User: Which surface of the target does this minibinder cover? The target is a bacterial protein, the putative cytotoxic translational repressor of a toxin-antitoxin stability system.

Target: MNAIHWTAWAARQLRKLDRQHQRVLVEAVGQLEAMPHCRQVRALREHRYGYRLRVGDYRVLSDWDDEIRIVDIQEVSKRDERTYRH

Starting binder: MTEKEELLKIIDDAINKLEKSEYILEVGVEFLEERKAENGGYLSKEEEELANFLKSQISIIDKKIDKLEAIEEKIKQ

Predicted structure:
């Protein structure tokens, strides 16, 4: 089982959402504890982050470190309303 | 490799190419958004048109990925 770590940026993006969507996303992200044995996650190649999880209209971008068993949640964005880093 | 596995590989490769393209466009949007923030919320008309076009293409790519994932799911059944 992997530990789920939220970056400050991803946590900020999550907090901007209403509570219903926050609950749905936190529950879905919790499934990444089972990486690599979880559904609806896709490994990305030549991308800033290693993995993408789709949750309805939202995308969760993450990195998985198998050696230390951590999934770092790096970004949460909604289709058509994505917030970009400065 | 089975015929099913070959189809799933084609779909995965296509999705990954779309994800890479989407990422490149998102970097472009990020650059323009940073420029706008640095200029007090101002972008030229041409810069606004480019940002809007890139965002529209990102949306189109999202829909293509959605469709490919739906096809992938049917094949896995």
């Amino acid at each position: 089982m992997n530990a789920i770590h939220w970056t400050a940026w991803a946590a900020r993006q999550l907090r901007k959402l209403d509570r219903q969507h926050q609950r749905v996303l936190v529950e879905a992200v919790g499934q990444l504890e089972a990486m690599p044995h979880c559904r609806q996650v896709r490994a990305l190649r030549e991308h800033r982050y290693g993995y993408r999880l789709r949750v309805g209209d939202y995308r969760v971008l993450s990195d998985w470190d198998d050696e230390i068993r951590i999934v770092d949640i790096q970004e949460v964005s909604k289709r058509d309303e994505r917030t970009y880093r400065h | 490799m089975t015929e099913k596995e070959e189809l799933l590989k084609i779909i995965d490769d296509a999705i990954n190419k779309l994800e890479k393209s989407e990422y490149i466009l998102e970097v472009g949007v990020e650059f323009l958004e940073e420029r706008k923030a640095e200029n007090g919320g101002y972008l030229s008309k041409e810069e606004e048109e480019l940002a809007n076009f890139l965002k529209s293409q990102i949306s189109i790519i999202d829909k293509k990925i959605d469709k490919l994932e739906a096809i992938e799911e049917k094949i896995k059944q």

Model: It covers an arginine-rich patch of strands and loops. The binder's first helix runs along target residues R42 to R48 and reaches Y84 and H86, while its second helix presents acidic side chains to target R42, R52, R54, R79 and R82. All structures and binding effects here come from computation rather than measurement. Each mutant is compared with the parent sequence, meaning the best design so far.

User: What's the effect of K20→R on binding?

Model: Positive, as predicted, so R20 enters the parent sequence. In the first helix, lysine and arginine both lie against target E46 and form a salt bridge with it. Arginine's broader charged group may engage that residue better, though the contacts show no clear difference.

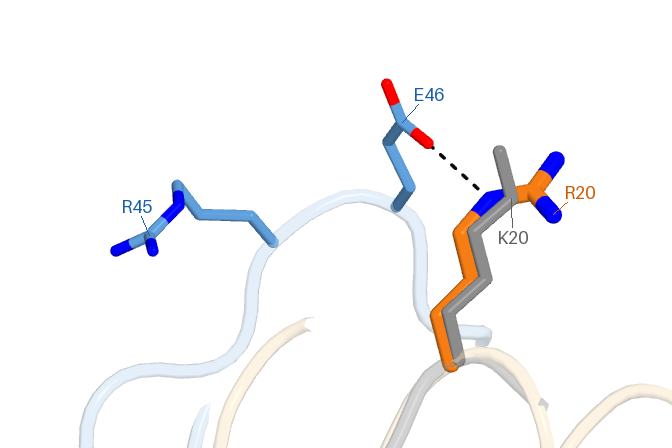
K20→R beside target R45 and E46, with the old side chain gray, the new one orange and target residues blue. Dashes in these pictures mark polar contacts in a single prediction; the text goes by what most predictions agree on, which may be fewer bonds.

User: Is there any binding benefit from E69→D?

Model: None, it's a predicted liability, and E69 stays. Aspartate keeps this second-helix position's salt bridges to target R42, R52 and R54, but binder N16 loses its hydrogen bond to the target's A43 backbone. The shorter side chain may pull the binder out of its best alignment.

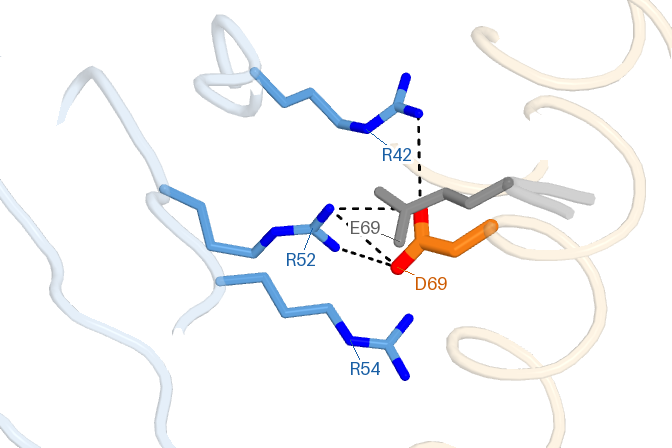
E69→D with target R42, R52 and R54.

User: Does the E19→W mutant retain less affinity than the parent sequence?

Model: Yes, it is predicted to retain far less. In the first helix, E19 rests on target L44 and pairs with R52. The mutant cannot be placed reliably on the target, so its contacts are unknown. Lost charge and added bulk are both plausible causes.

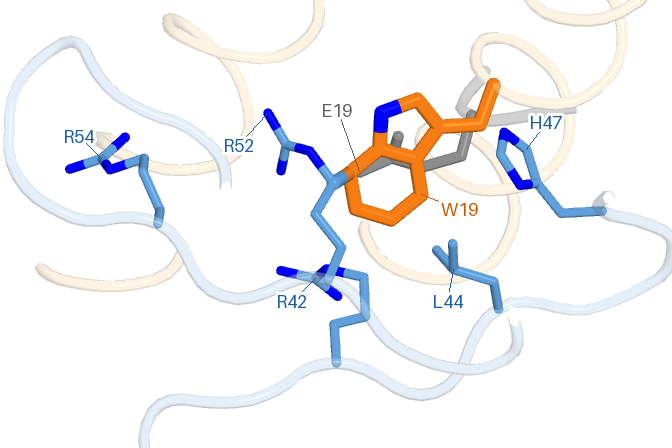
E19→W among target R42, L44, H47, R52 and R54.

User: Would you classify binding after Y23→T as increased, decreased or unchanged?

Model: Decreased, in the prediction. Y23, on the first helix, lies against target loop residues H47 and R48. Threonine keeps those contacts and adds a hydrogen bond to H47, but its short, branched side chain probably covers the loop less well.

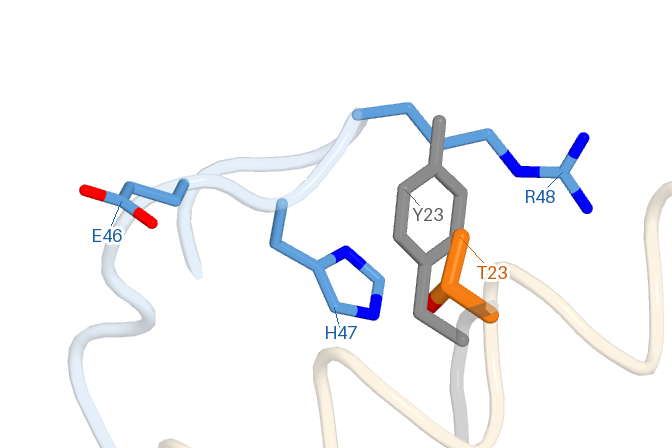
Y23→T beside target E46, H47 and R48.

User: Does the E22→Y mutant lose or gain affinity?

Model: It loses predicted affinity. This first-helix position trades a salt bridge with target R82 for contact with R59. The surrounding network also rearranges: binder E19 gains a bridge to target R59, while binder E26 and D62 lose theirs to R59 and R82, respectively. The ring may unsettle more than it contributes.

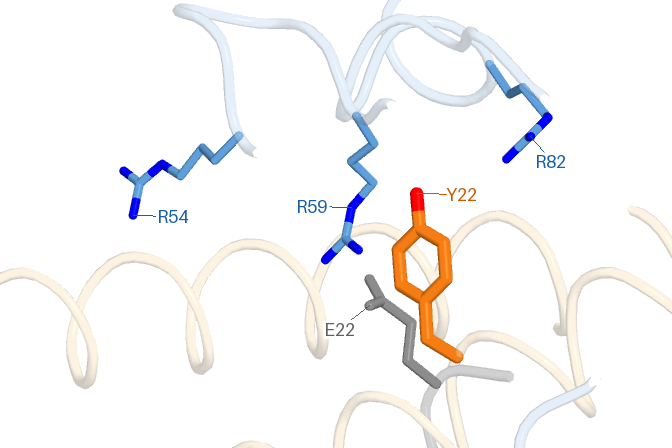
E22→Y near target R54, R59 and R82.

User: How does Y23→M affect binding?

Model: Positively, by prediction, and M23 is carried forward. Methionine touches target H47 and R48 as tyrosine does, and binder E19 now settles against target R52. A flexible, unbranched side chain may follow the loop's shape better than tyrosine or threonine.

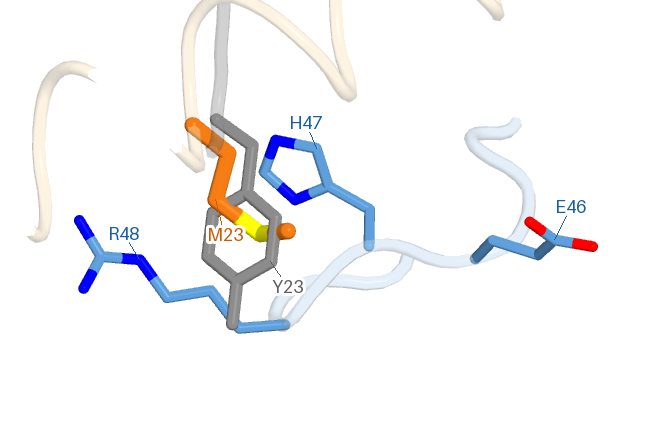
Y23→M beside target E46, H47 and R48.

User: Any benefit from V27→L?

Model: No benefit and no harm are predicted, so V27 stays. Either side chain only grazes target R48 from the first helix, which probably explains why a slightly larger hydrophobic residue matters so little.

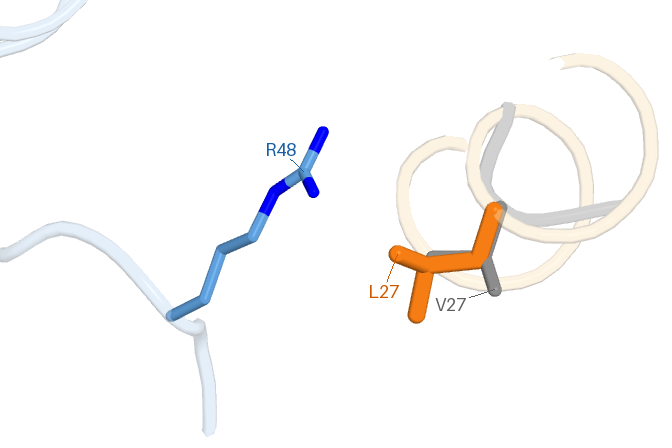
V27→L near target R48.

User: Does I65→W leave less affinity than the parent sequence has?

Model: Yes, far less is expected. I65, in the second helix, sits against target R54, and tryptophan yields no trustworthy bound arrangement. Its large ring may simply not fit between the helix and the target's strands.

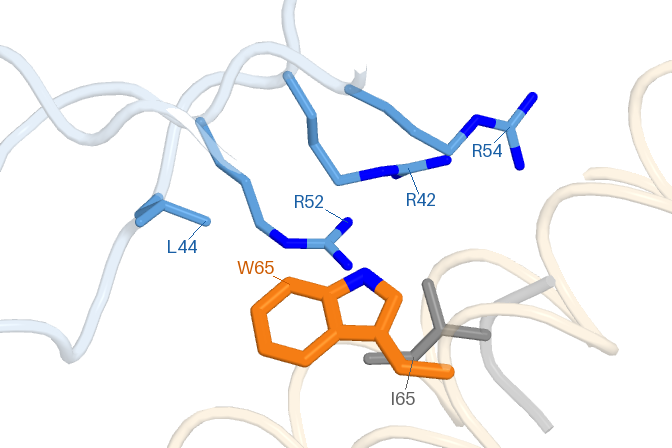
I65→W with target R42, L44, R52 and R54.

User: How would you classify the effect of D66→R on binding?

Model: Computed binding is decreased. D66, in the second helix, forms salt bridges with target R54 and R79. Arginine pairs with target D57 instead, but brings positive charge close to R54. The binder shifts, its E22 and E26 picking up target R79 while its S59 loses a hydrogen bond to target D80. Repulsion is a likely cause.

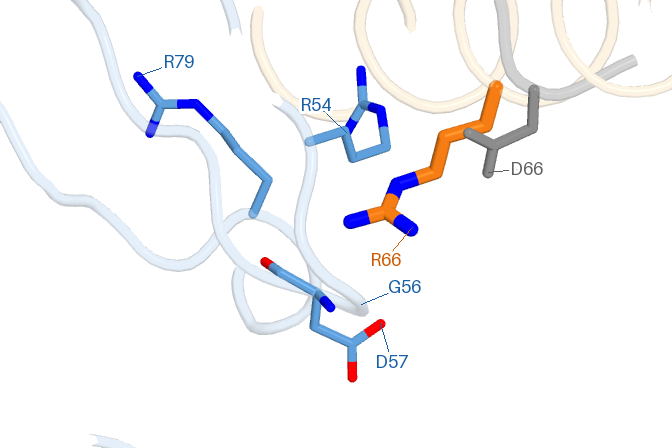
D66→R among target R54, G56, D57 and R79.

User: With R20→G, M23→F and A37→K together, is affinity lost or gained?

Model: A large loss is predicted. Along the first helix, glycine gives up R20's salt bridge and backbone hydrogen bond with target E46, although binder K17 gains a bridge there. F23 still meets target H47 and R48, and position 37 only brushes target H86 either way. Glycine is a reasonable suspect, since it also destabilizes helices, but no substitution is isolated here.

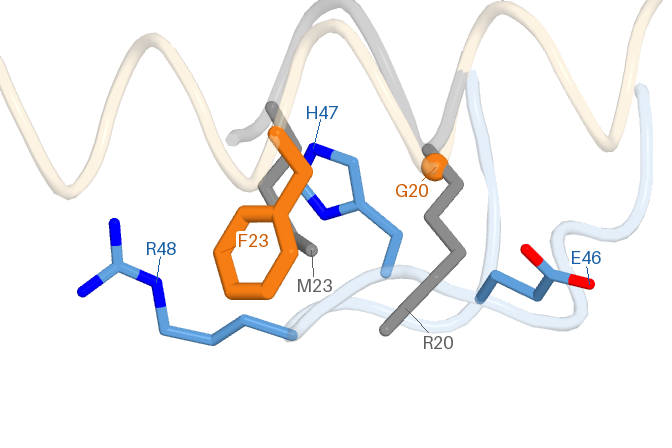
R20→G and M23→F beside target E46, H47 and R48.

User: What's the effect of E69→N, briefly?

Model: Strongly negative, according to the prediction. In the current parent sequence, E69 pairs with target R42 and R52, whereas the mutant has no dependable placement. Asparagine fares worse against its parent than the similarly sized aspartate does, suggesting that charge matters more here than length.

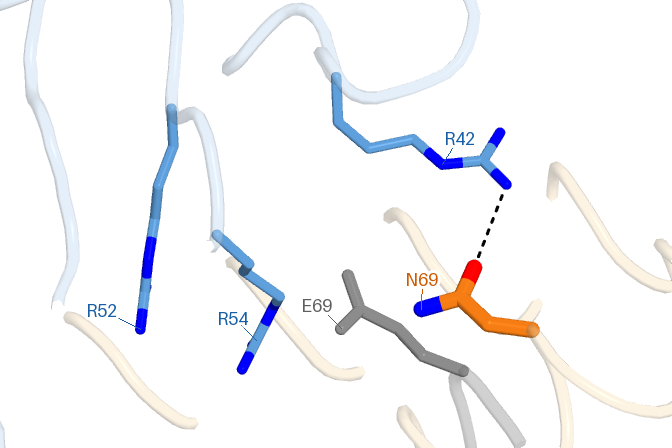
E69→N with target R42, R52 and R54.

User: Does E19→W bring any benefit now that the binder has M23?

Model: None, it remains a severe predicted liability. E19 now lies against both target L44 and R52, keeping its salt bridge to the latter. Tryptophan again gives no credible complex, so the substitution a helical turn away does not rescue it.

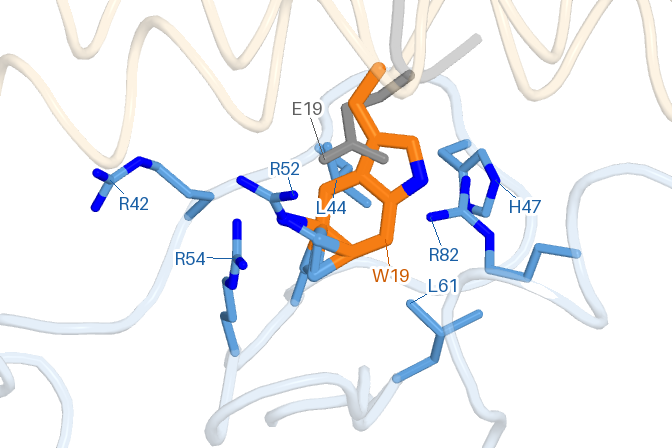
E19→W among target R42, L44, H47, R52, R54, L61 and R82.

User: Does the M23→W mutant hold less affinity than the parent sequence?

Model: Yes, its modelled affinity is lower. Tryptophan reaches target E46 as well as H47 and R48, but binder E19 no longer nestles against target R52. The rigid ring may hinder close seating nearby, so touching more of the target need not help.

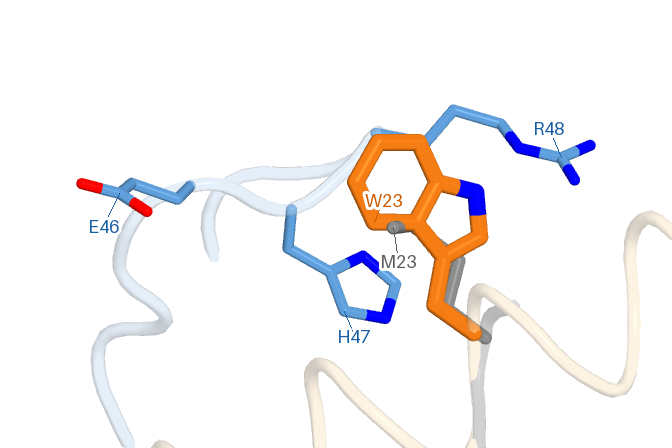
M23→W beside target E46, H47 and R48.

User: Is binding increased, decreased or unchanged by R20→Y, E30→W and D66→E together?

Model: Greatly decreased, as computed. Y20 still touches target E46 but lacks arginine's salt bridge and hydrogen bond. W30, in the first helix, exchanges a bridge to target R48 for contact with Y84, R85 and H86, including a hydrogen bond to the R85 backbone. E66 keeps target R79 but releases R54. The lost charge pairs may outweigh the new contacts, though each substitution's share is unknown.

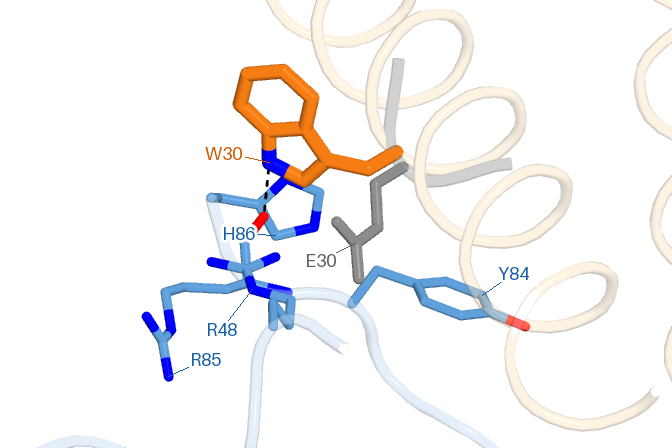
E30→W with target R48, Y84, R85 and H86.

User: Does E19→L lose or gain affinity?

Model: It is predicted to lose a great deal. Leucine could in principle cover target L44, but it cannot replace glutamate's salt bridge to R52, and no reliable complex emerges. Since tryptophan behaves alike, the missing charge seems a better explanation than bulk alone.

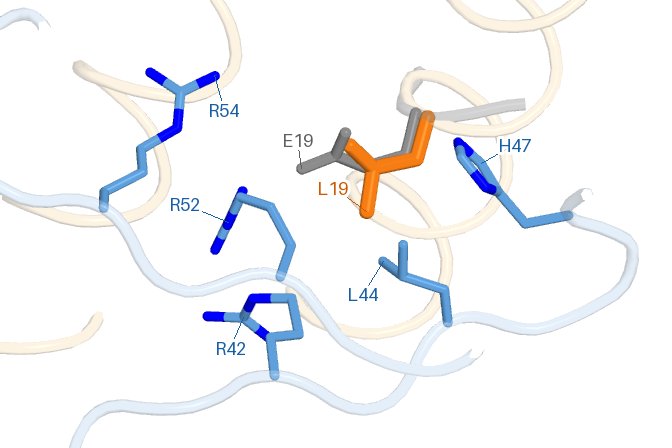
E19→L, overlaid on the parent's pose, with target R42, L44, H47, R52 and R54.

User: And the effect of E69→Y, in short?

Model: Sharply negative for predicted binding. Tyrosine removes the carboxylate that pairs with target R42 and R52, and the mutant's position on the target becomes uncertain. Together with asparagine, it points to a need for negative charge here.

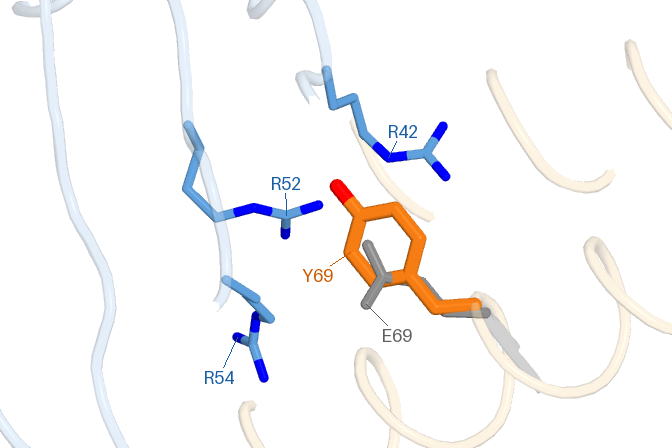
E69→Y, overlaid on the parent's pose, with target R42, R52 and R54.

User: Any binding benefit from E30→D?

Model: None, it's an expected liability, and E30 stays. Glutamate forms a salt bridge with target R48, whereas aspartate leans on R85, probably being too short for the original pairing. Binder E26 also ends up near the like-charged target E75.

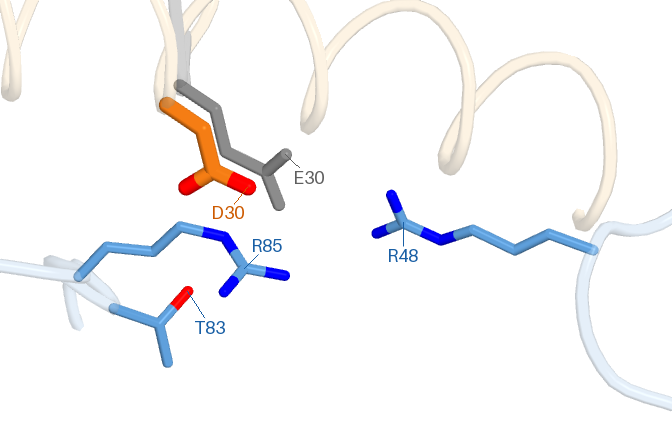
E30→D near target R48, T83 and R85.

User: Does the mutant combining T2→S, N16→Q and E22→M retain less affinity than the parent sequence?

Model: No, it is predicted to hold more, and all three substitutions are kept. Position 2, in a loop, has no lasting target contact. Q16, in the first helix, preserves asparagine's hydrogen bonds to the target backbone at A43 and R45. M22 gives up a salt bridge to target R59 and only skims R59 and R82. Binder D62 gains a bridge to target R79, while binder E19 and R20 lose their close packing with target R52 and E46. These contacts don't clearly explain the gain, and no single substitution can be credited.

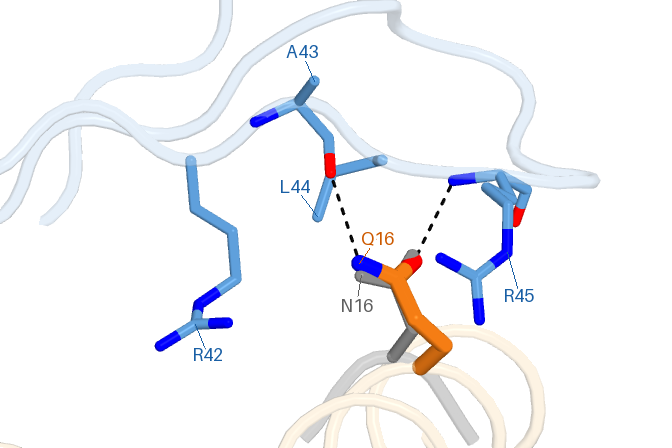
N16→Q beside target R42, A43, L44 and R45.

User: Which design is best overall?

Model: The one carrying T2→S, N16→Q, K20→R, E22→M and Y23→M, which is predicted to bind far better than the starting binder, with a confidently modelled interface.

Final binder: MSEKEELLKIIDDAIQKLERSMMILEVGVEFLEERKAENGGYLSKEEEELANFLKSQISIIDKKIDKLEAIEEKIKQ

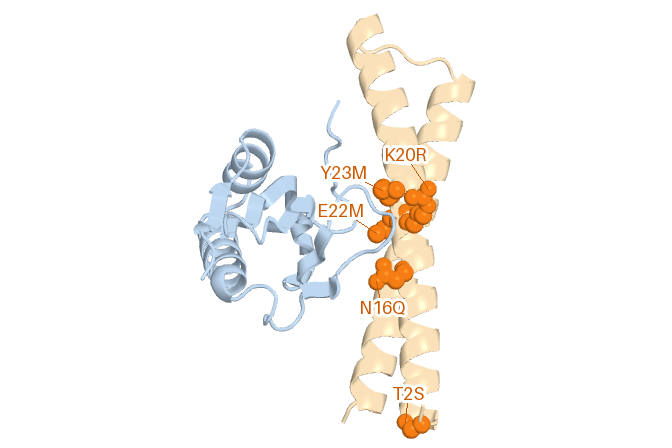
The whole final complex, with the target pale blue, the binder pale orange and side chains that differ from the start as orange spheres.

User: What does this target want from a binder?

Model: The predictions favor an acidic face that reaches the target's arginines. Binder E19 and E69 stand out, pairing with target R52 and, for E69, also R42 and R54. Every uncharged replacement tried at either position is heavily penalized. Reach appears to count too, since glutamate beats aspartate at 30 and 69. Binder D12, D13, E26, D62, D66 and E72 extend the charged network.

Along the target's A43 to R48 stretch, the favored binder has an amide at 16 for backbone hydrogen bonds, arginine at 20 facing target E46, and flexible methionine at 23 against target H47 and R48. Binder position 22 can do without its charge, at least in the final combination, and 27 accepts valine or leucine.

The predictions argue against neutralizing binder positions 19 or 69, placing positive charge at 66, and using tryptophan at 65, tyrosine at 22, or either threonine or a large ring at 23.